The binder in this run, a nanobody, covers a patch of its target where a short strand lies beside two helices. The patch mixes hydrophobic side chains with polar and acidic ones. The target is a RelE/ParE family toxin from a type II toxin-antitoxin system of Pasteurellaceae.

Target sequence: MKNWSTNFIPKPVELSLRAQNNINAILDSVYQYTSFVSTPQKLMQEFTVAFERIGLLPKGGRLQDDGTRMTFCRHYRIIYKEFDDKIVIVTVVHSKRRYPQPE

Starting nanobody: QVQLQESGGGLVQPGGSLRLSCAASGLYLFLFPASWYRQAPGKERELVATTSAFSGSTQYADSVKGRFTISRDNAKNTVSLQMNSLKPEDTAVYYCNLRFIDGDDEEHYWGQGTQVTVSS

Structure prediction before any mutation:
Amino acid sequence: MKNWSTNFIPKPVELSLRAQNNINAILDSVYQYTSFVSTPQKLMQEFTVAFERIGLLPKGGRLQDDGTRMTFCRHYRIIYKEFDDKIVIVTVVHSKRRYPQPE
Amino acid sequence: QVQLQESGGGLVQPGGSLRLSCAASGLYLFLFPASWYRQAPGKERELVATTSAFSGSTQYADSVKGRFTISRDNAKNTVSLQMNSLKPEDTAVYYCNLRFIDGDDEEHYWGQGTQVTVSS
Repeated sequence: MKNWSTNFIPKPVELSLRAQNNINAILDSVYQYTSFVSTPQKLMQEFTVAFERIGLLPKGGRLQDDGTRMTFCRHYRIIYKEFDDKIVIVTVVHSKRRYPQPE
Repeated sequence: QVQLQESGGGLVQPGGSLRLSCAASGLYLFLFPASWYRQAPGKERELVATTSAFSGSTQYADSVKGRFTISRDNAKNTVSLQMNSLKPEDTAVYYCNLRFIDGDDEEHYWGQGTQVTVSS
């Protein structure tokens, strides 16, 4: 049902190309090294729940200096940005991932 | 490589049913809003059904409401369209579509299409 009240409509959540590539790599790695098919399925479901939660509560993530927000799914950081009509998942990275340092 | 392959089309009598399936390879389908479009000869391609990536919400063209059902199977990496009470007006090539964001641009993956013909 489409809600006629704009105050209550959850925003659609969509992935950037970078976030797709991040999650593809994560899931492909899990499929490659697990003896159980259900382990990748569980992680997929946990990502689904996390993204659904972001759509329902866009302000729930920690606001970053650049205007994006951050939350977690297991050991993965989810970086997202809220727009007027949608939320875009920008990056998904392992919480222990090293970043290039500005020098 | 990303590939979307539709199947399940064919010739069916009015009032019959078909189930279309779209199998994805090279990506995880649960990450995308997924849609079925159709294009009849001489007409523009039109949206038939869509399902959101994560909330599970669905939307249907008025002409198919109550007759068609879109669904996902994340374990099989598929999205399907159950088509009941088919009419000659449903005759078209049916296309699977996934939507994503690349920078500021909305982008799509398309399948090659599967023919549905509803005729006596």

Numbering is sequential along each chain and follows no antibody scheme. The binder's CDR1 loop lies against the helices, CDR2 reaches a hydrophobic spot around target Phe51, and CDR3 meets the strand at target Glu14. All structures and outcomes here are computed, and none has been checked by experiment. Each candidate carries one or more swaps and is compared with the parent, the best design so far.

## Candidate 1: Y28F

Binder Tyr28, in CDR1, rests against target Asn24, Leu27, Tyr31 and Met44 and hydrogen-bonds to target Asp28. With phenylalanine there, the candidate ranks lower and is set aside. The ring keeps most of its packing but loses target Tyr31 and the bond to Asp28, which suggests that the hydroxyl is useful.

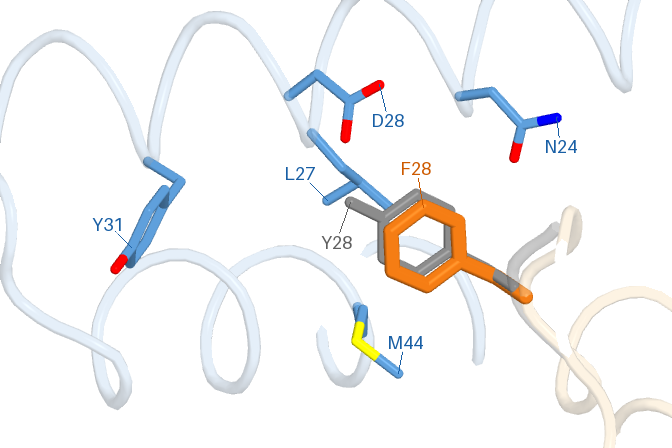
Y28F is shown with target Asn24, Leu27, Asp28, Tyr31 and Met44, with the old side chain gray, the new one orange and target residues blue. Only one of the repeated predictions is pictured each time, with dashes for its possible hydrogen bonds; the text counts only contacts that most of the models share.

## Candidate 2: Y109P

Proline replaces binder Tyr109, a CDR3 residue that only grazes target Gln20. The swap is predicted to impair binding severely, and no reliable pose emerges. So faint a contact cannot explain this. Proline restricts the backbone and lacks an amide hydrogen, so it may disturb the loop's shape.

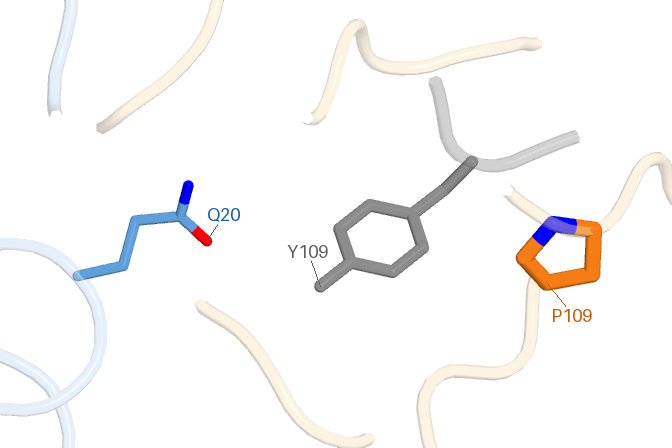
Y109P is overlaid on the parent's pose, beside target Gln20.

## Candidate 3: L31M

Binder Leu31, in CDR1, sits against target Leu15 and Ile23. With methionine, predicted affinity is higher, and this candidate becomes the parent. Met31 keeps both partners and adds target Gln20. Binder Phe30 also gains target Ile23, although binder Ile101 loses a backbone hydrogen bond to target Leu17. A longer, unbranched side chain probably fits this hydrophobic spot more closely.

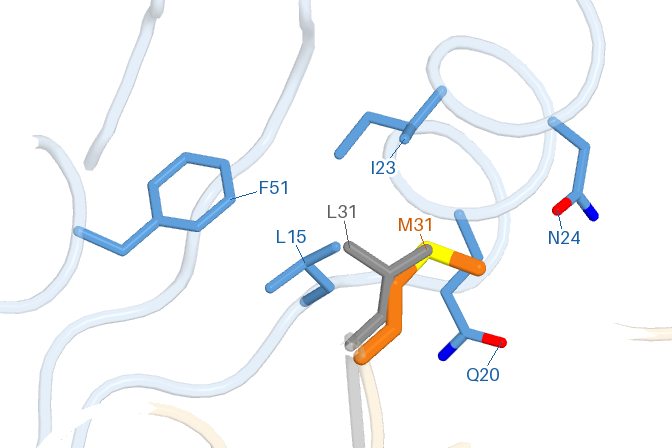
L31M is shown among target Leu15, Gln20, Ile23, Asn24 and Phe51.

## Candidate 4: D102S

This swap removes a negative charge from CDR3, where binder Asp102 just brushes target Leu17. The ranking is essentially unchanged, and the parent stays. Serine makes the same marginal contact, so neither side chain seems to contribute much with the loop arranged this way.

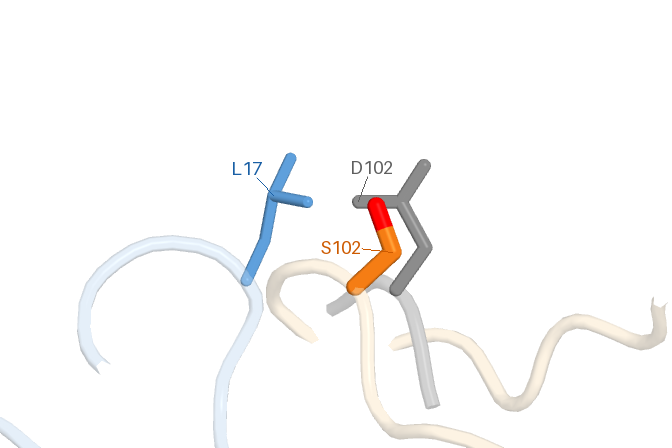
D102S is shown next to target Leu17.

## Candidate 5: Y28W

In the current parent, binder Tyr28 touches target Asn24, Leu27 and Met44 and bonds to target Asp28. With tryptophan in its place, the modelled interaction gets weaker, so tyrosine stays. Trp28 keeps those contacts, reaches target Pro40 and adds a backbone hydrogen bond to target Asn24. The contacts do not explain the decline.

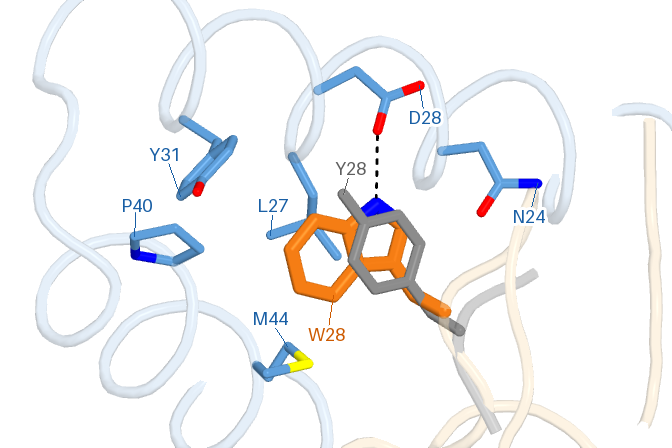
Y28W is shown with target Asn24, Leu27, Asp28, Tyr31, Pro40 and Met44.

## Candidate 6: I101T

Binder Ile101, in CDR3, leans on target Glu14 and here becomes the smaller, polar threonine. Predicted affinity holds about level, and the swap is not kept. Thr101 hydrogen-bonds to the same glutamate, apparently an even trade for the lost packing.

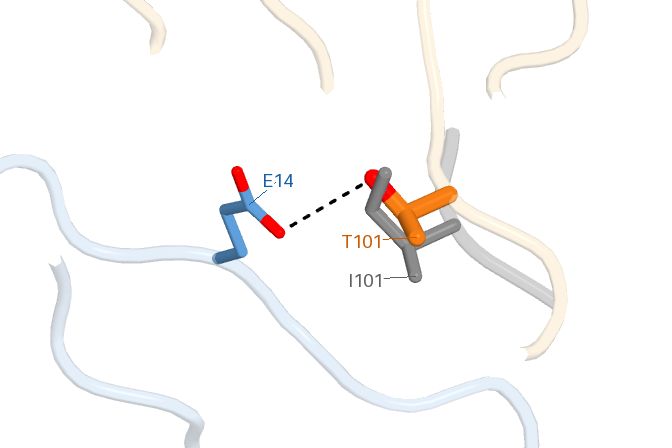
I101T is shown beside target Glu14.

## Candidate 7: Y28N

Asparagine replaces binder Tyr28, whose ring covers target Asn24, Leu27 and Met44 while its hydroxyl meets target Asp28. The candidate ranks far lower and cannot be placed on the target with confidence. Asparagine can form hydrogen bonds but is short and polar. Since both aromatic replacements keep a pose, a large ring appears important here.

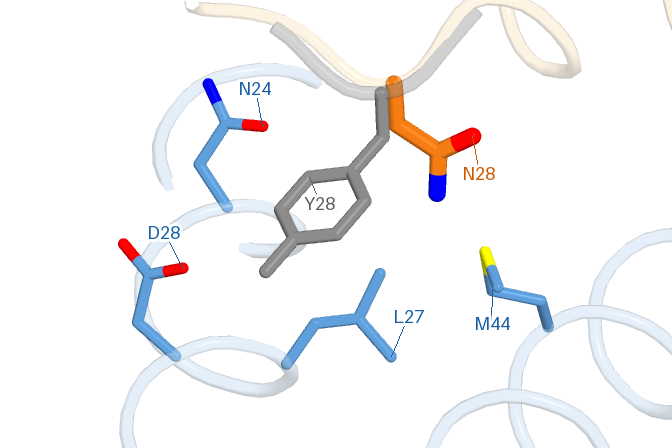
Y28N is overlaid on the parent's pose, with target Asn24, Leu27, Asp28 and Met44.

## Candidate 8: Y28W, I101G, D102S

Three binder residues change together: Tyr28 on the target's helices, Ile101 against target Glu14, and Asp102 at the edge of target Leu17. The combination is predicted to boost binding, and all three swaps pass into the new parent.

Trp28 makes the same contacts as in candidate 5 and adds target Tyr31. Gly101 forms a backbone hydrogen bond to target Gln20. Ser102 now hydrogen-bonds to target Glu14 and Lys86 and nestles against Glu14 and Val88. Elsewhere, binder Met31 gains target Asn24 and binder Phe100 gains target Leu17, while binder Phe54 loses target Val13.

Neither Y28W nor D102S helps alone. Glycine may let CDR3 settle where serine becomes useful, but I101G is not tested separately, so the credit belongs to the set.

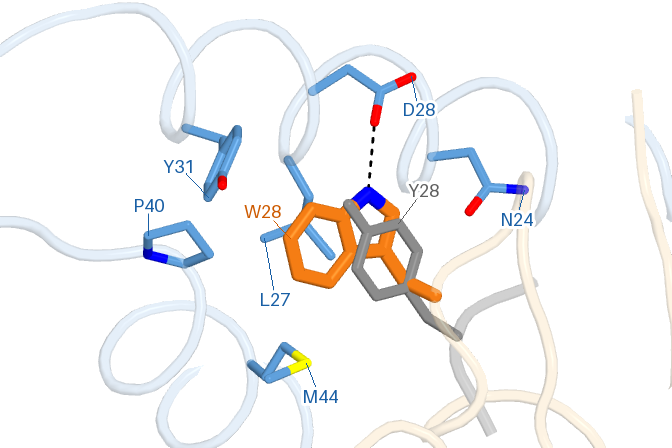
Y28W is shown against target Asn24, Leu27, Asp28, Tyr31, Pro40 and Met44.

## Candidate 9: F100I, G101H, S102G

In the parent's CDR3, Phe100 lies on target Leu17, Gly101 bonds to target Gln20, and Ser102 bonds to target Glu14 and Lys86. When all three are swapped, the modelled interaction gets much weaker. Binder Ile100 and His101 only skim the surface, Gly102 has no lasting contact, and two CDR1 contacts also disappear. The loop seems to lose its seat, though no single swap can be blamed.

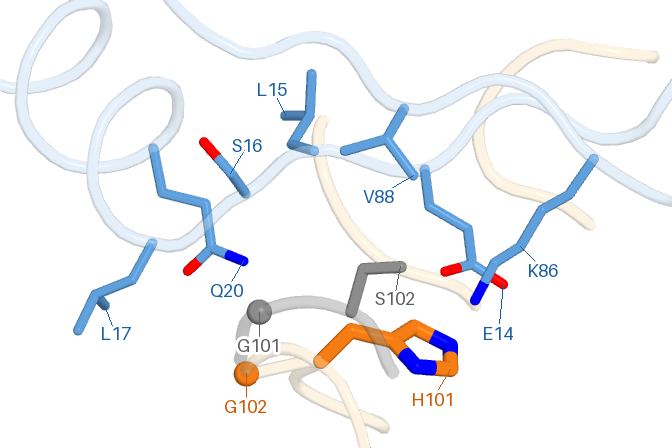
G101H and S102G are shown near target Glu14, Leu15, Ser16, Leu17, Gln20, Lys86 and Val88.

## Candidate 10: G101K

Lysine alone replaces binder Gly101, which meets target Gln20 through its backbone. Predicted affinity is far lower, and the pose becomes uncertain. Target Glu14 might seem an inviting partner for a positive charge, but this loop arrangement probably needs glycine's small size or backbone freedom. Isoleucine and threonine are tolerated earlier, when CDR3 makes different contacts.

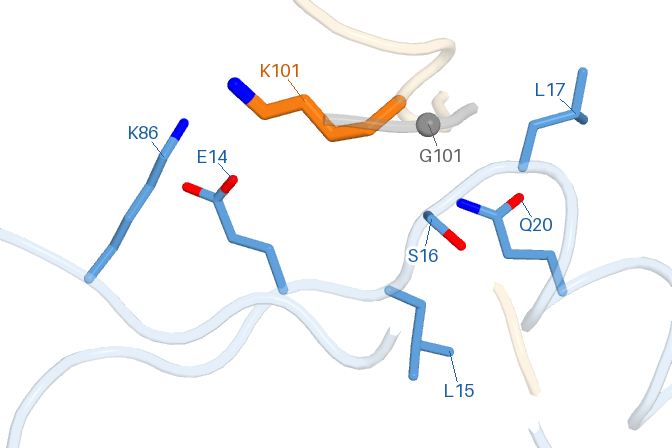
G101K is shown with target Glu14, Leu15, Ser16, Leu17, Gln20 and Lys86.

## Candidate 11: W28Y, F32Y, G101V

Binder Trp28, which spans both helices, reverts to tyrosine, while binder Phe32 and Gly101, both touching target Gln20, become tyrosine and valine. Together these swaps are predicted to diminish binding sharply.

Tyr28 gives up target Tyr31, Pro40 and the backbone bond to Asn24, while Tyr32 adds a hydrogen bond to target Gln20. Val101 finds no stable partner, and its neighbors lose their packing on target Leu17 and hydrogen bond to target Glu14. This fits a need for glycine at 101, although the swaps are not separated.

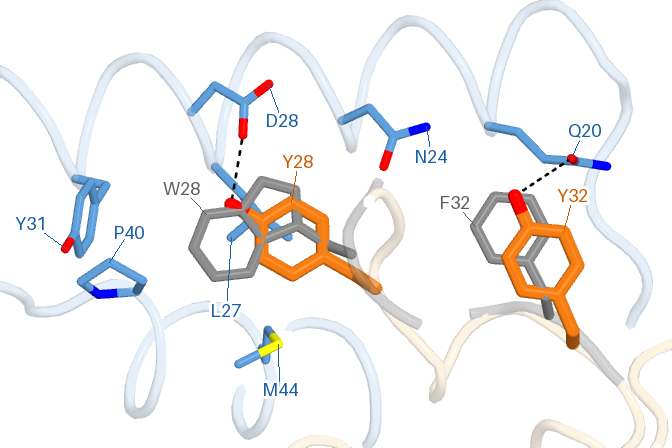
W28Y and F32Y are shown with target Gln20, Asn24, Leu27, Asp28, Tyr31, Pro40 and Met44.

## Candidate 12: L27Y, F30Y, F54V

The binder's own Leu27 hardly reaches target Asn24, whereas binder Phe30 sits among target Ile23, Leu27, Met44 and Phe47. Binder Phe54, in CDR2, covers target Leu15, Thr48 and Phe51. With all three swapped, the candidate ranks much lower and has no dependable pose. A hydroxyl at 30 may be costly in such oily surroundings, and valine may leave a gap at 54, but neither idea is tested alone.

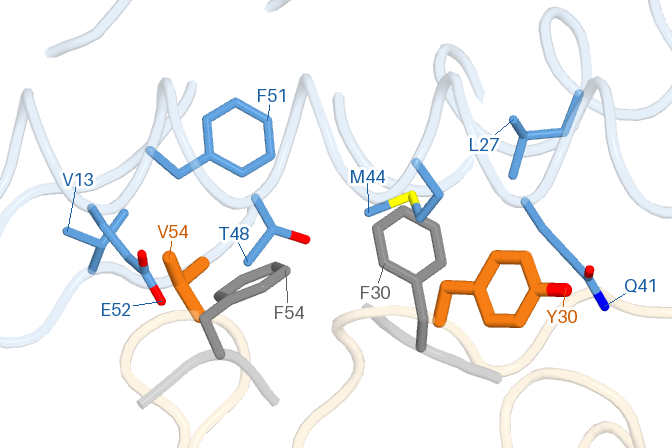
F54V and F30Y are shown with target Val13, Leu27, Gln41, Met44, Thr48, Phe51 and Glu52.

## Candidate 13: L27H, F54K, G101P

These swaps affect binder Leu27 at the fringe of target Asn24, binder Phe54 on the spot around target Phe51, and binder Gly101 at target Gln20. They are predicted to impair binding greatly, and the complex cannot be modelled with confidence. Lysine brings charge to a largely hydrophobic site, and proline stiffens a flexible backbone. Either could be responsible, and the histidine's role is unknown.

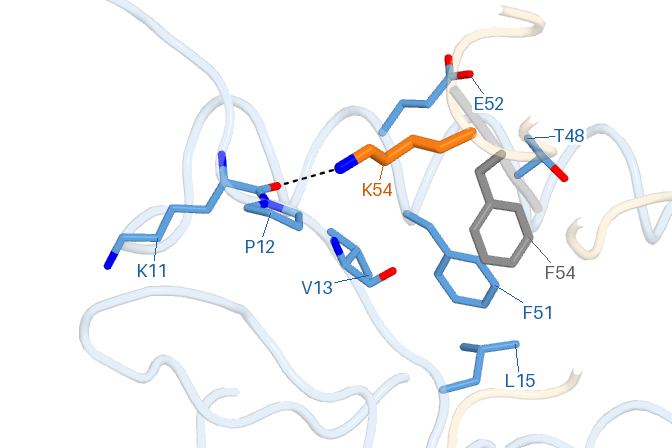
F54K is shown near target Lys11, Pro12, Val13, Leu15, Thr48, Phe51 and Glu52.

## Candidate 14: F32Y, F100Y, G103N

Binder Phe32, on target Gln20, and binder Phe100, on target Leu17, each gain a hydroxyl. Binder Gly103, loosely touching target Glu14 and Lys86, becomes asparagine. The modelled interaction gets weaker, and the parent stands.

Tyr32 and Tyr100 add hydrogen bonds to target Asn24 and Asn21, respectively, while Asn103 remains peripheral. However, binder Arg99 loses its salt bridge to target Glu14, and binder Ser102 lets go of target Lys86 and Val88. The losses along the strands plausibly outweigh the new bonds.

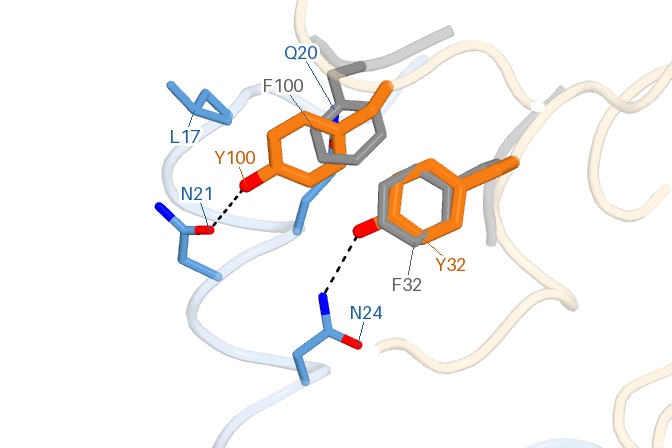
F100Y and F32Y are shown with target Leu17, Gln20, Asn21 and Asn24.

## Candidate 15: R99F

Binder Arg99, in CDR3, forms a salt bridge with target Glu14. With phenylalanine instead, predicted affinity is much lower and no trustworthy pose is found. An uncharged ring cannot pair with a carboxylate in the same way, so this lone swap suggests that the bridge helps anchor the loop.

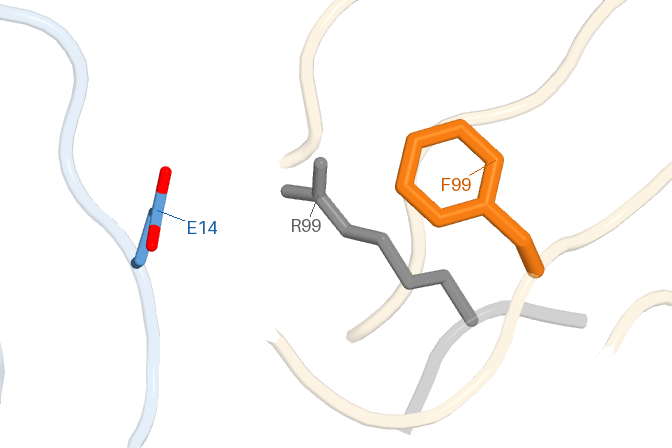
R99F is shown beside target Glu14.

## Candidate 16: F32Y

Binder Phe32, the CDR1 ring resting on target Gln20, becomes tyrosine with nothing else changed. This candidate ranks higher and takes over as parent. Tyr32 keeps the packing and adds a hydrogen bond to target Asn24, so a hydroxyl seems to suit this polar stretch of helix. The declines in candidates 11 and 14 therefore probably arise from the accompanying swaps.

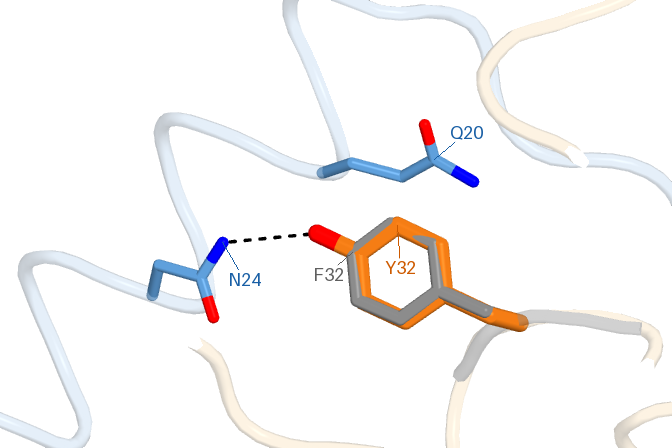
F32Y is shown with target Gln20 and Asn24.

## Candidate 17: F30M, Y32V, F100Y

Three binder rings are altered: Phe30 between the helices, Tyr32 at target Gln20 and Asn24, and Phe100 on target Leu17. The set is predicted to diminish binding heavily and is not kept.

Met30 leaves target Ile23, Leu27 and Phe47, touching only Gln41 and Met44, and Val32 scarcely reaches target Gln20. Tyr100 hydrogen-bonds to target Asn21, but the salt bridge to target Glu14 disappears, as in the other candidate carrying F100Y. Contacts change across all three loops, suggesting that the binder shifts, though the cause cannot be pinned on one swap.

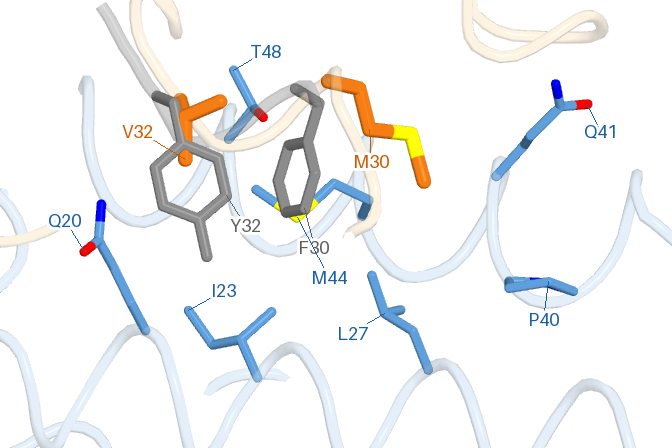
F30M and Y32V are shown with target Gln20, Ile23, Leu27, Pro40, Gln41, Met44 and Thr48.

## The final design

The best design is candidate 16, which carries Y28W, L31M, F32Y, I101G and D102S. It ranks far higher than the starting nanobody, and its interface is predicted with confidence.

Final sequence: QVQLQESGGGLVQPGGSLRLSCAASGLWLFMYPASWYRQAPGKERELVATTSAFSGSTQYADSVKGRFTISRDNAKNTVSLQMNSLKPEDTAVYYCNLRFGSGDDEEHYWGQGTQVTVSS

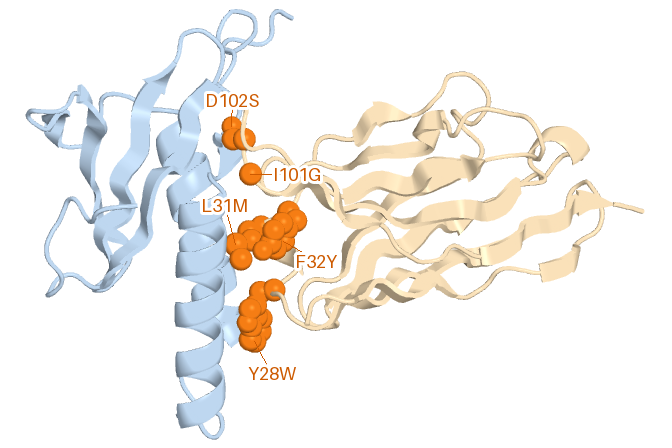
The whole final complex is shown with the target pale blue, the binder pale orange and side chains that differ from the start as orange spheres.

## What this target wants

On the helices, the predictions favor a large aromatic at binder position 28 that can also hydrogen-bond to target Asp28. Tyrosine serves, and tryptophan comes out ahead only alongside the CDR3 swaps. Methionine at 31 suits target Leu15 and Ile23, and tyrosine at 32 suits target Gln20 and Asn24. Phenylalanines at 30 and 54 cover the hydrophobic surface, although their replacements are tested only in combinations.

In CDR3, the predictions favor Arg99 paired with target Glu14, Phe100 on target Leu17, and Gly101 together with Ser102, which reaches target Glu14, Lys86 and Val88. They argue against a small polar residue at 28, losing the arginine at 99, adding a side chain at 101 once the loop sits this way, and proline at 109. Extra hydrogen bonds appear most useful when the existing packing and salt bridge survive.